Interviewer: The target is a bacterial type II toxin-antitoxin system toxin of the RelE/ParE family: MPVALKFYKSCPEELAKRLNRCFEDLENNPFWGPNIKVLKGEKRRYRYRVGDYRVIYGIDKEKNKVFVALIASRSSVYRSIN

The starting binder is a nanobody, numbered sequentially along its chain: QVQLVESGGGLVRTGGSLRLSCAASGSRFHLLRRKWYRQAPGLQREWIATIGTRKKNEYASSVEGRFTGSRENEETVYLYLNNLEPEDTAVYYCEVSLGIFYGSYWGQGTQVTVSS

Here is the predicted structure of the unmutated complex.
């Protein structure tokens, strides 16, 4: 089970509902939006802001698919991607 | 794990109506979008409706205006089939789509038969 999916299954319900909105936004337009930022690094990664949480994702251009790498609190995301 | 049960199918005459239901159980996933598909004998499974959580419902052009979906609660959604035609004869399936996590869970389907 992907780490992000495991987080989604176990997080509080109110957060899950907010994450559902994030996922719908990413399905529609993963490239830009008010909550989306391109992250620094060797791999092209993006983050979507959900309150104190960040959804870290990439885009597989060959398959035209979004993959969610991580969902974590702001401070945890900083430590995980460094 | 999500379990899905469709019900409400049956035999109706042309012009008739049915209400299909899809009950989902399982941690978290019944909060996700529900989709309806159908499969007539010898044909590929066809998407017909997406029951939204935030966005409006979406429908395939072949059923738009005749079919209406609604969500009763987090576990159960309905599909109202109106002005049924013989071409609507199919097994109707409910899906919970994992969205950007990709993949889905399916029910066993419910048979709808529309007689002339």

Where do they meet?

Designer: Mostly on the target's helices. The binder's CDR1 lies against target Y8 and K9, CDR2 faces R21 and E24, and CDR3 covers a hydrophobic patch including L5, F23 and strand residue V68. Every structure and binding outcome here is computed, and none is measured.

Interviewer: What does the binder substitution T53→R do to binding?

Designer: Predicted binding is essentially unchanged. T53, in CDR2, hydrogen-bonds to target E24, while arginine finds no lasting partner despite the nearby acid. That hydrogen bond seems dispensable. We keep threonine.

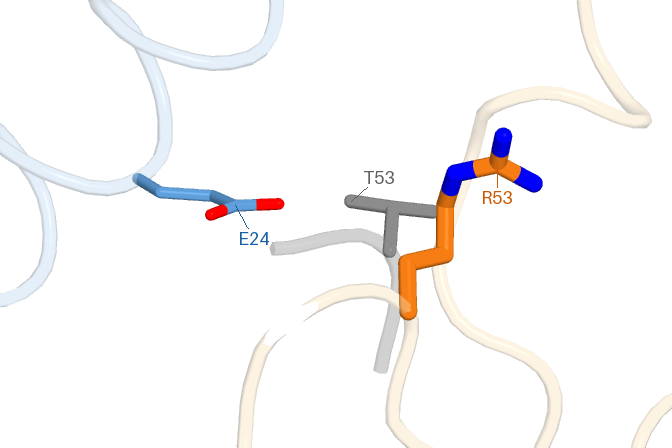
T53→R beside target E24, with the old side chain gray, the new one orange and target residues blue. Only one of the repeated predictions is pictured each time, with dashes for its possible hydrogen bonds; the discussion ignores those that don't recur across predictions.

Interviewer: Suppose I say L32→P impairs recognition of the target. True?

Designer: True, in the prediction. L32, in CDR1, rests against target Y8, and the proline mutant cannot be placed reliably. Proline shortens the side chain and constrains the backbone, and either could matter. Leucine stays.

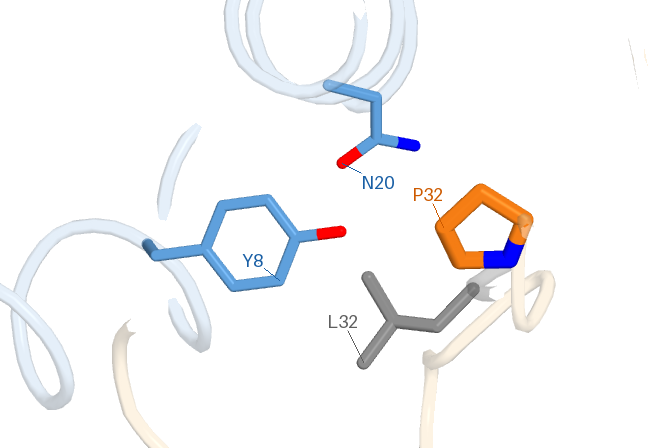
L32→P laid onto the earlier design's pose, with target Y8 and N20.

Interviewer: True or false: relative to the working design, R54→S favors binding.

Designer: False; modelled binding is about the same. R54, in CDR2, forms a salt bridge with target E24 but lies against the like-charged R21. Serine hydrogen-bonds to E24 instead, so losing an attraction may offset losing a repulsion. We retain arginine.

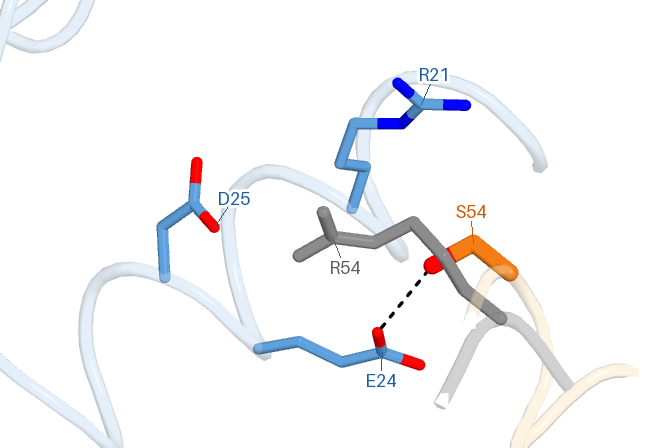
R54→S with target R21, E24 and D25.

Interviewer: Is binding diminished in the R28→Y mutant?

Designer: Yes, it is predicted to fall. R28, in CDR1, lies along target Y8, K9 and A16 and hydrogen-bonds to the backbone of Y8, K9 and C11. Tyrosine cannot offer that array of donors, which may be why the mutant has no dependable placement. We drop it.

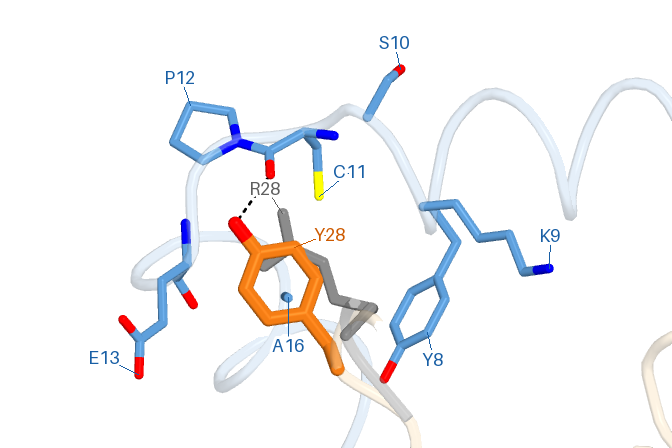
R28→Y with target Y8 through E13 and A16.

Interviewer: Would S27→E be worth keeping?

Designer: Not especially; computed binding barely moves. S27, in CDR1, only grazes target K9, and glutamate makes a salt bridge with it. Exposed charge pairs often gain little because water competes for both partners. Serine remains.

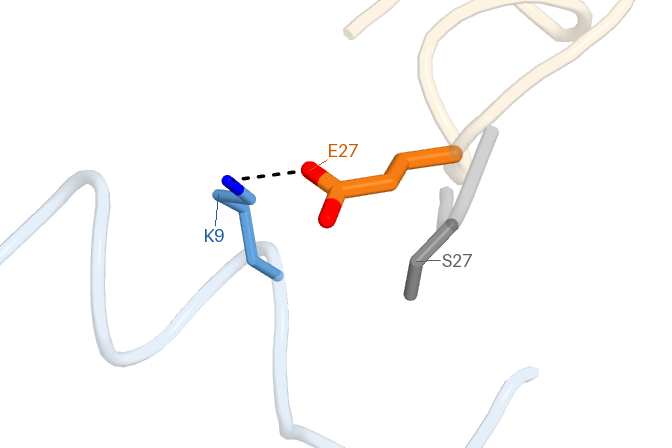
S27→E with target K9.

Interviewer: What follows from L32→A?

Designer: Weaker predicted binding, so we leave it behind. Alanine removes most of the side chain that meets target Y8, and the binder's position becomes uncertain. Alanine lacks proline's backbone constraint, so the two results together suggest that leucine's bulk matters.

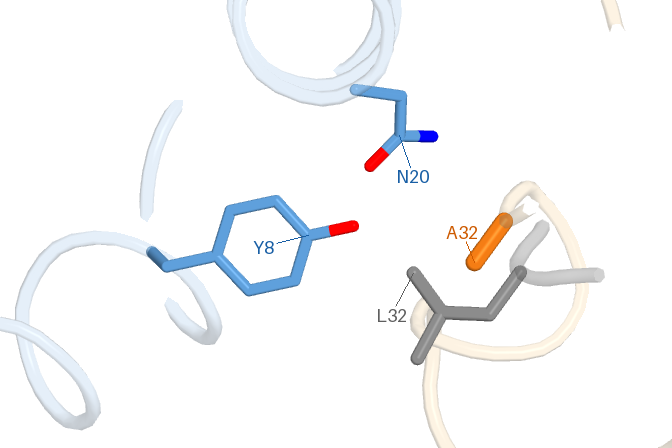
L32→A with target Y8 and N20.

Interviewer: Is it true that R28→S would impair recognition?

Designer: Yes, recognition is expected to suffer. No trustworthy arrangement emerges. Serine can donate a hydrogen bond, but is probably too short to reach the target backbone as arginine does. R28 stays.

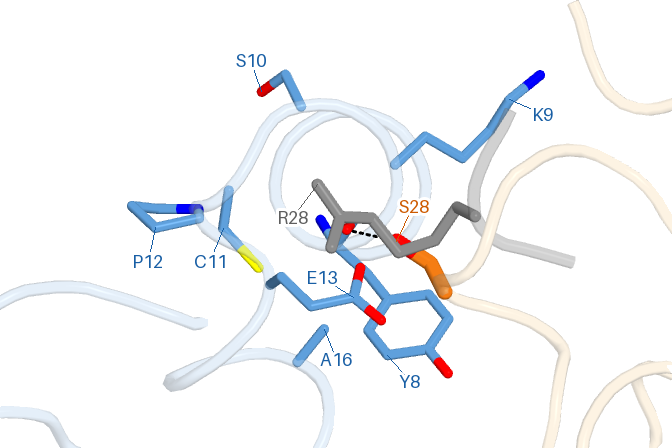
R28→S with target Y8 through E13 and A16.

Interviewer: True or false: R54→M favors binding.

Designer: False; the prediction is level. Methionine keeps the contact with target R21, shedding both the repulsion and the E24 salt bridge, while binder R33 settles against E24. Position 54 looks tolerant, and the working design is unchanged.

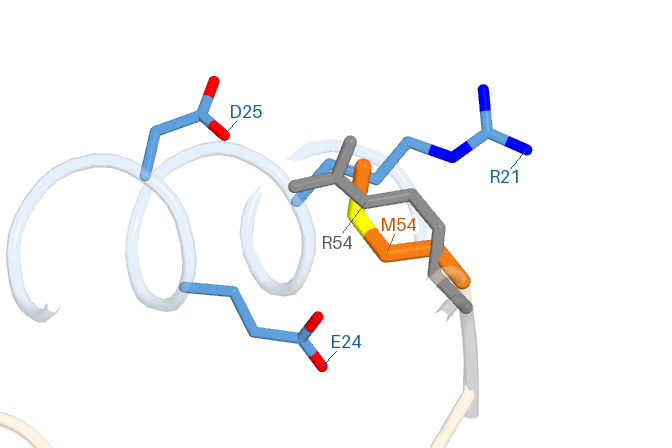
R54→M with target R21, E24 and D25.

Interviewer: Does R28→L diminish binding?

Designer: Yes, according to the model, and we set it aside. Leucine offers nonpolar surface but no side-chain hydrogen bonds, and the complex is again poorly defined. This working design appears to depend on arginine's hold on the target backbone.

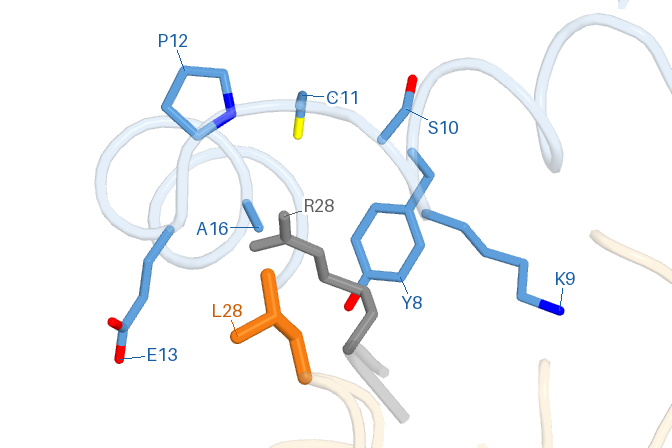
R28→L with target Y8 through E13 and A16.

Interviewer: If we adopted G103→L, would it be worth keeping?

Designer: Yes, predicted binding improves, and this becomes the working design. G103, in CDR3, has no steady contact, whereas leucine reaches target L5, plausibly burying more of the hydrophobic patch. Other contacts shift: binder L98 meets Y8 as F101 leaves it, L32 meets N20, and R28 gains a hydrogen bond to the P12 backbone.

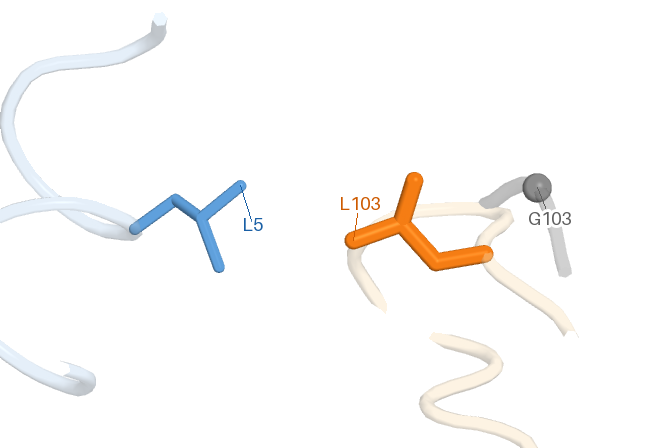
G103→L with target L5.

Interviewer: What consequence does F101→L have?

Designer: Little or none is predicted. F101, in CDR3, sits against target A4, L5, F23 and V68. Leucine keeps all four and adds Y8, while binder E74 loses its salt bridge to K17. An aliphatic group can evidently cover this patch, but we keep phenylalanine.

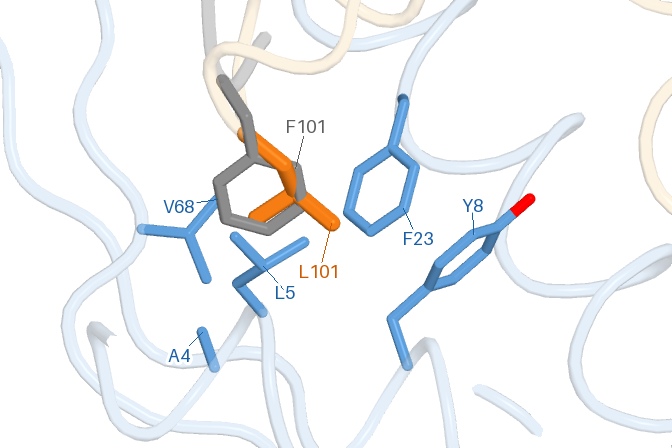
F101→L with target A4, L5, Y8, F23 and V68.

Interviewer: With L103 in place, I claim R28→L impairs recognition. True?

Designer: Not true; modelled recognition holds steady. Leucine gives up the backbone hydrogen bonds but still touches target Y8 and A16. Perhaps the added CDR3 contact makes the binder less reliant on arginine. With nothing gained, R28 remains.

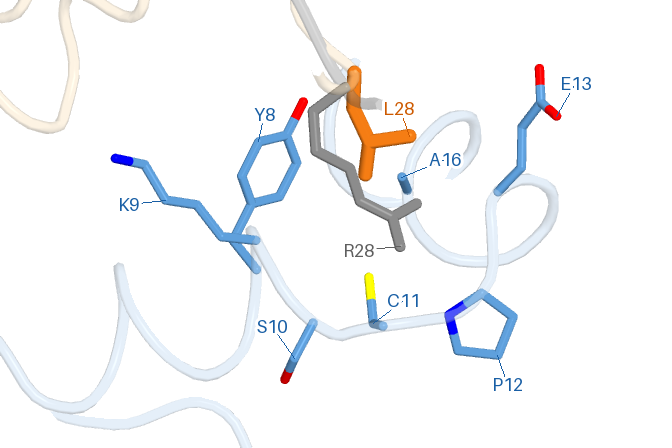
R28→L with target Y8 through E13 and A16.

Interviewer: True or false: I100→V favors binding.

Designer: True, as predicted, and we carry it forward. Both side chains at this CDR3 position contact target F23, V66 and V68. Valine loses L26 and the backbone hydrogen bond to E27, but gains a backbone-to-backbone bond with V68, while binder Y102 trades its V66 hydrogen bond for contact with F67. Having one carbon fewer may let the loop pair more closely with the target strand.

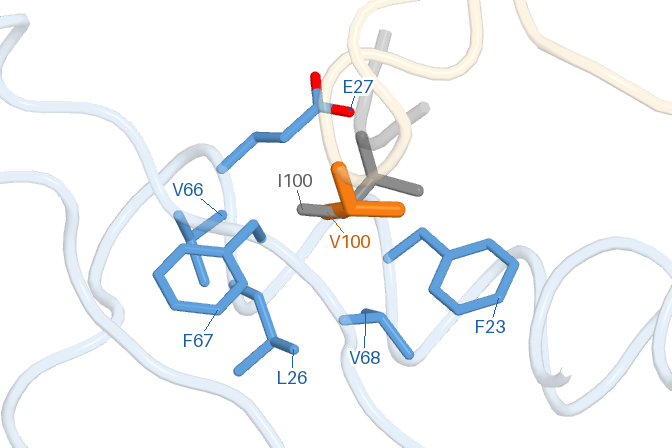
I100→V with target F23, L26, E27, V66, F67 and V68.

Interviewer: Is binding diminished by S27→A?

Designer: No, it is computed to be about equal. The faint contact with target K9 disappears, along with a few contacts in the other loops. Like glutamate, alanine suggests this position contributes little. We stay with serine.

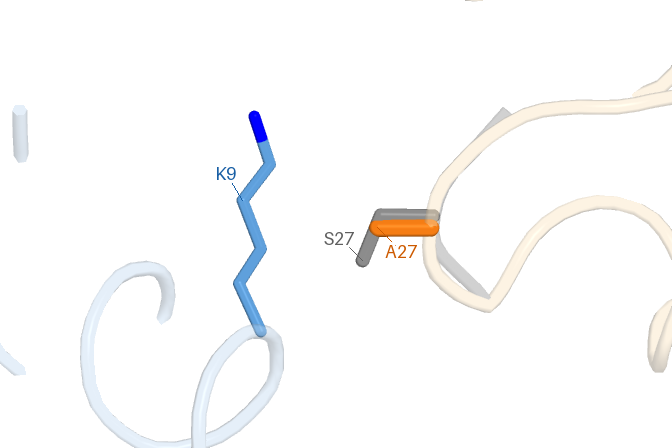
S27→A with target K9.

Interviewer: Now that V100 is present, would F101→L be worth keeping?

Designer: No, predicted binding declines. Leucine again retains phenylalanine's four partners and adds target Y8. Elsewhere, CDR1 hydrogen bonds rearrange and binder R33 loses contact with E24. Shrinking two adjacent residues may underfill the patch, though the contacts don't clearly explain the drop.

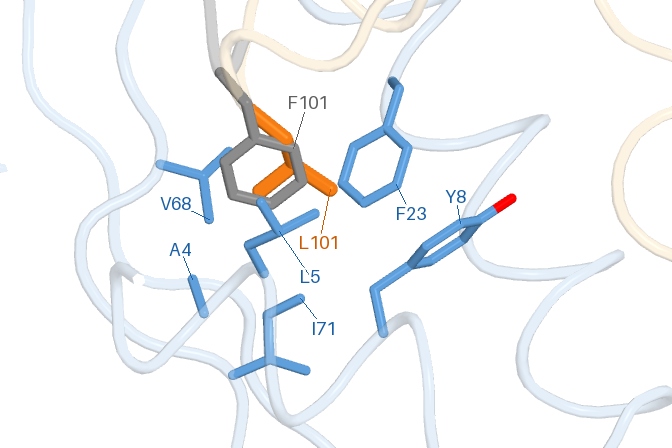
F101→L with target A4, L5, Y8, F23, V68 and I71.

Interviewer: What does R28→Y do in this working design?

Designer: It weakens modelled binding, so arginine stays. Tyrosine lies against target E13 and A16, losing the Y8 and K9 contacts and the backbone hydrogen bonds to C11 and P12. Leucine kept Y8 when it was tolerated, so the ring's shape may be part of the problem.

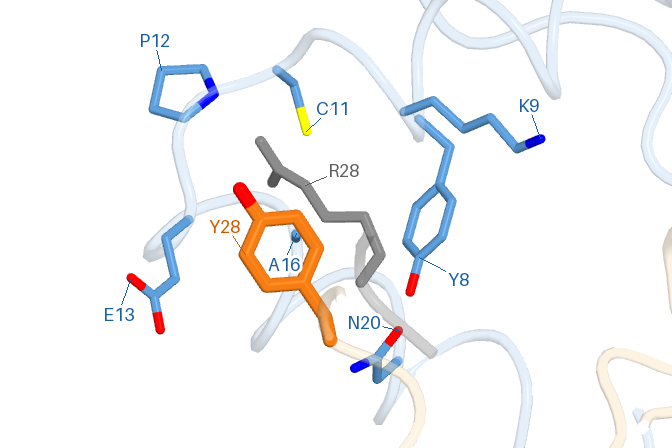
R28→Y with target Y8, K9, C11, P12, E13, A16 and N20.

Interviewer: Would it be true to say R34→K impairs recognition?

Designer: No, expected recognition is steady. Neither side chain at this CDR1 position holds a target contact, and the charge is conserved, so a neutral result makes sense. We keep arginine.

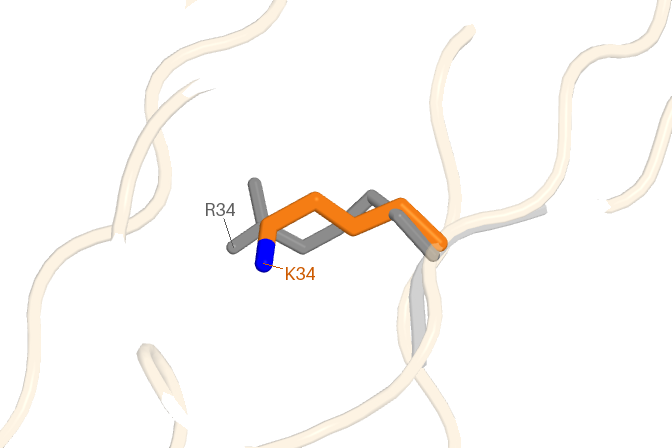
R34→K, with no target residue close enough to be drawn.

Interviewer: True or false: H30→R favors binding.

Designer: True in the prediction, and we adopt it. H30, in CDR1, has no stable partner, while arginine forms a salt bridge with target E13. Binder L31 also meets E13, and R28 exchanges its P12 backbone bond for one to Y8. E13 lies near the binder's acidic framework residue E74, so a positive charge may be especially welcome here.

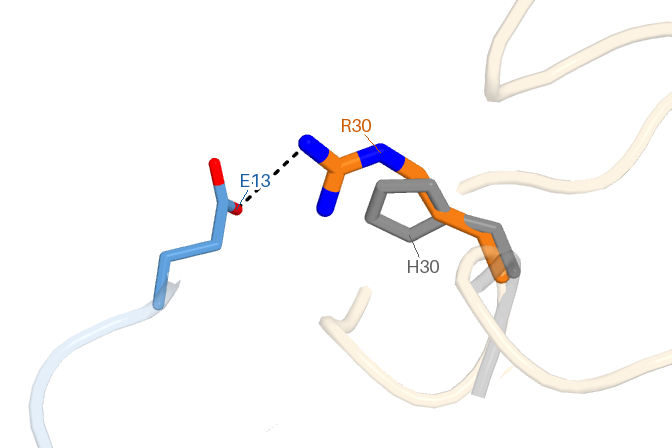
H30→R with target E13.

Interviewer: Which design is best overall?

Designer: The one carrying H30→R/I100→V/G103→L. Its predicted binding is far better than the starting binder's, with moderate confidence in the modelled interface.

Its sequence is: QVQLVESGGGLVRTGGSLRLSCAASGSRFRLLRRKWYRQAPGLQREWIATIGTRKKNEYASSVEGRFTGSRENEETVYLYLNNLEPEDTAVYYCEVSLGVFYLSYWGQGTQVTVSS

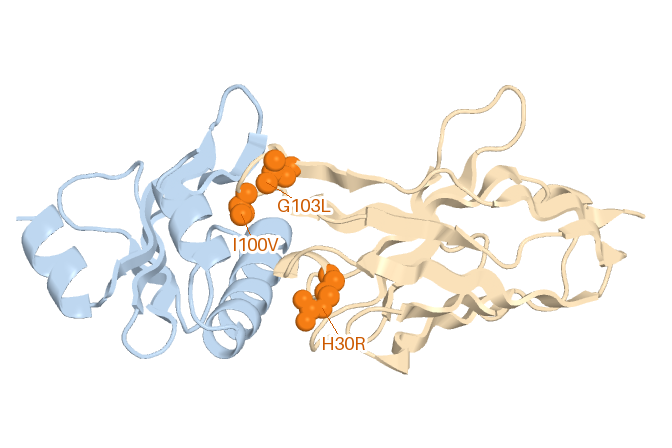
The whole final complex, with the target pale blue, the binder pale orange and side chains that differ from the start as orange spheres.

Interviewer: So what does this target want from a binder?

Designer: The predictions favor a hydrophobic CDR3 with well-matched sizes: valine at 100, pairing its backbone with target V68, phenylalanine at 101 over A4, L5, F23 and V68, and leucine at 103 against L5. In CDR1 they favor arginine at 28 to hydrogen-bond to the target backbone, arginine at 30 for E13, and leucine at 32. Binder R33 also pairs with target E27, though no mutant tests its importance.

The predictions argue against tyrosine at 28, and against leucine at 101 alongside V100. In the starting design they also disfavor serine or leucine at 28 and proline or alanine at 32. Positions 27, 34, 53 and 54 accept the substitutions tried without predicted benefit. An added salt bridge does not guarantee a gain, and a substitution tolerated in one design can be costly in another.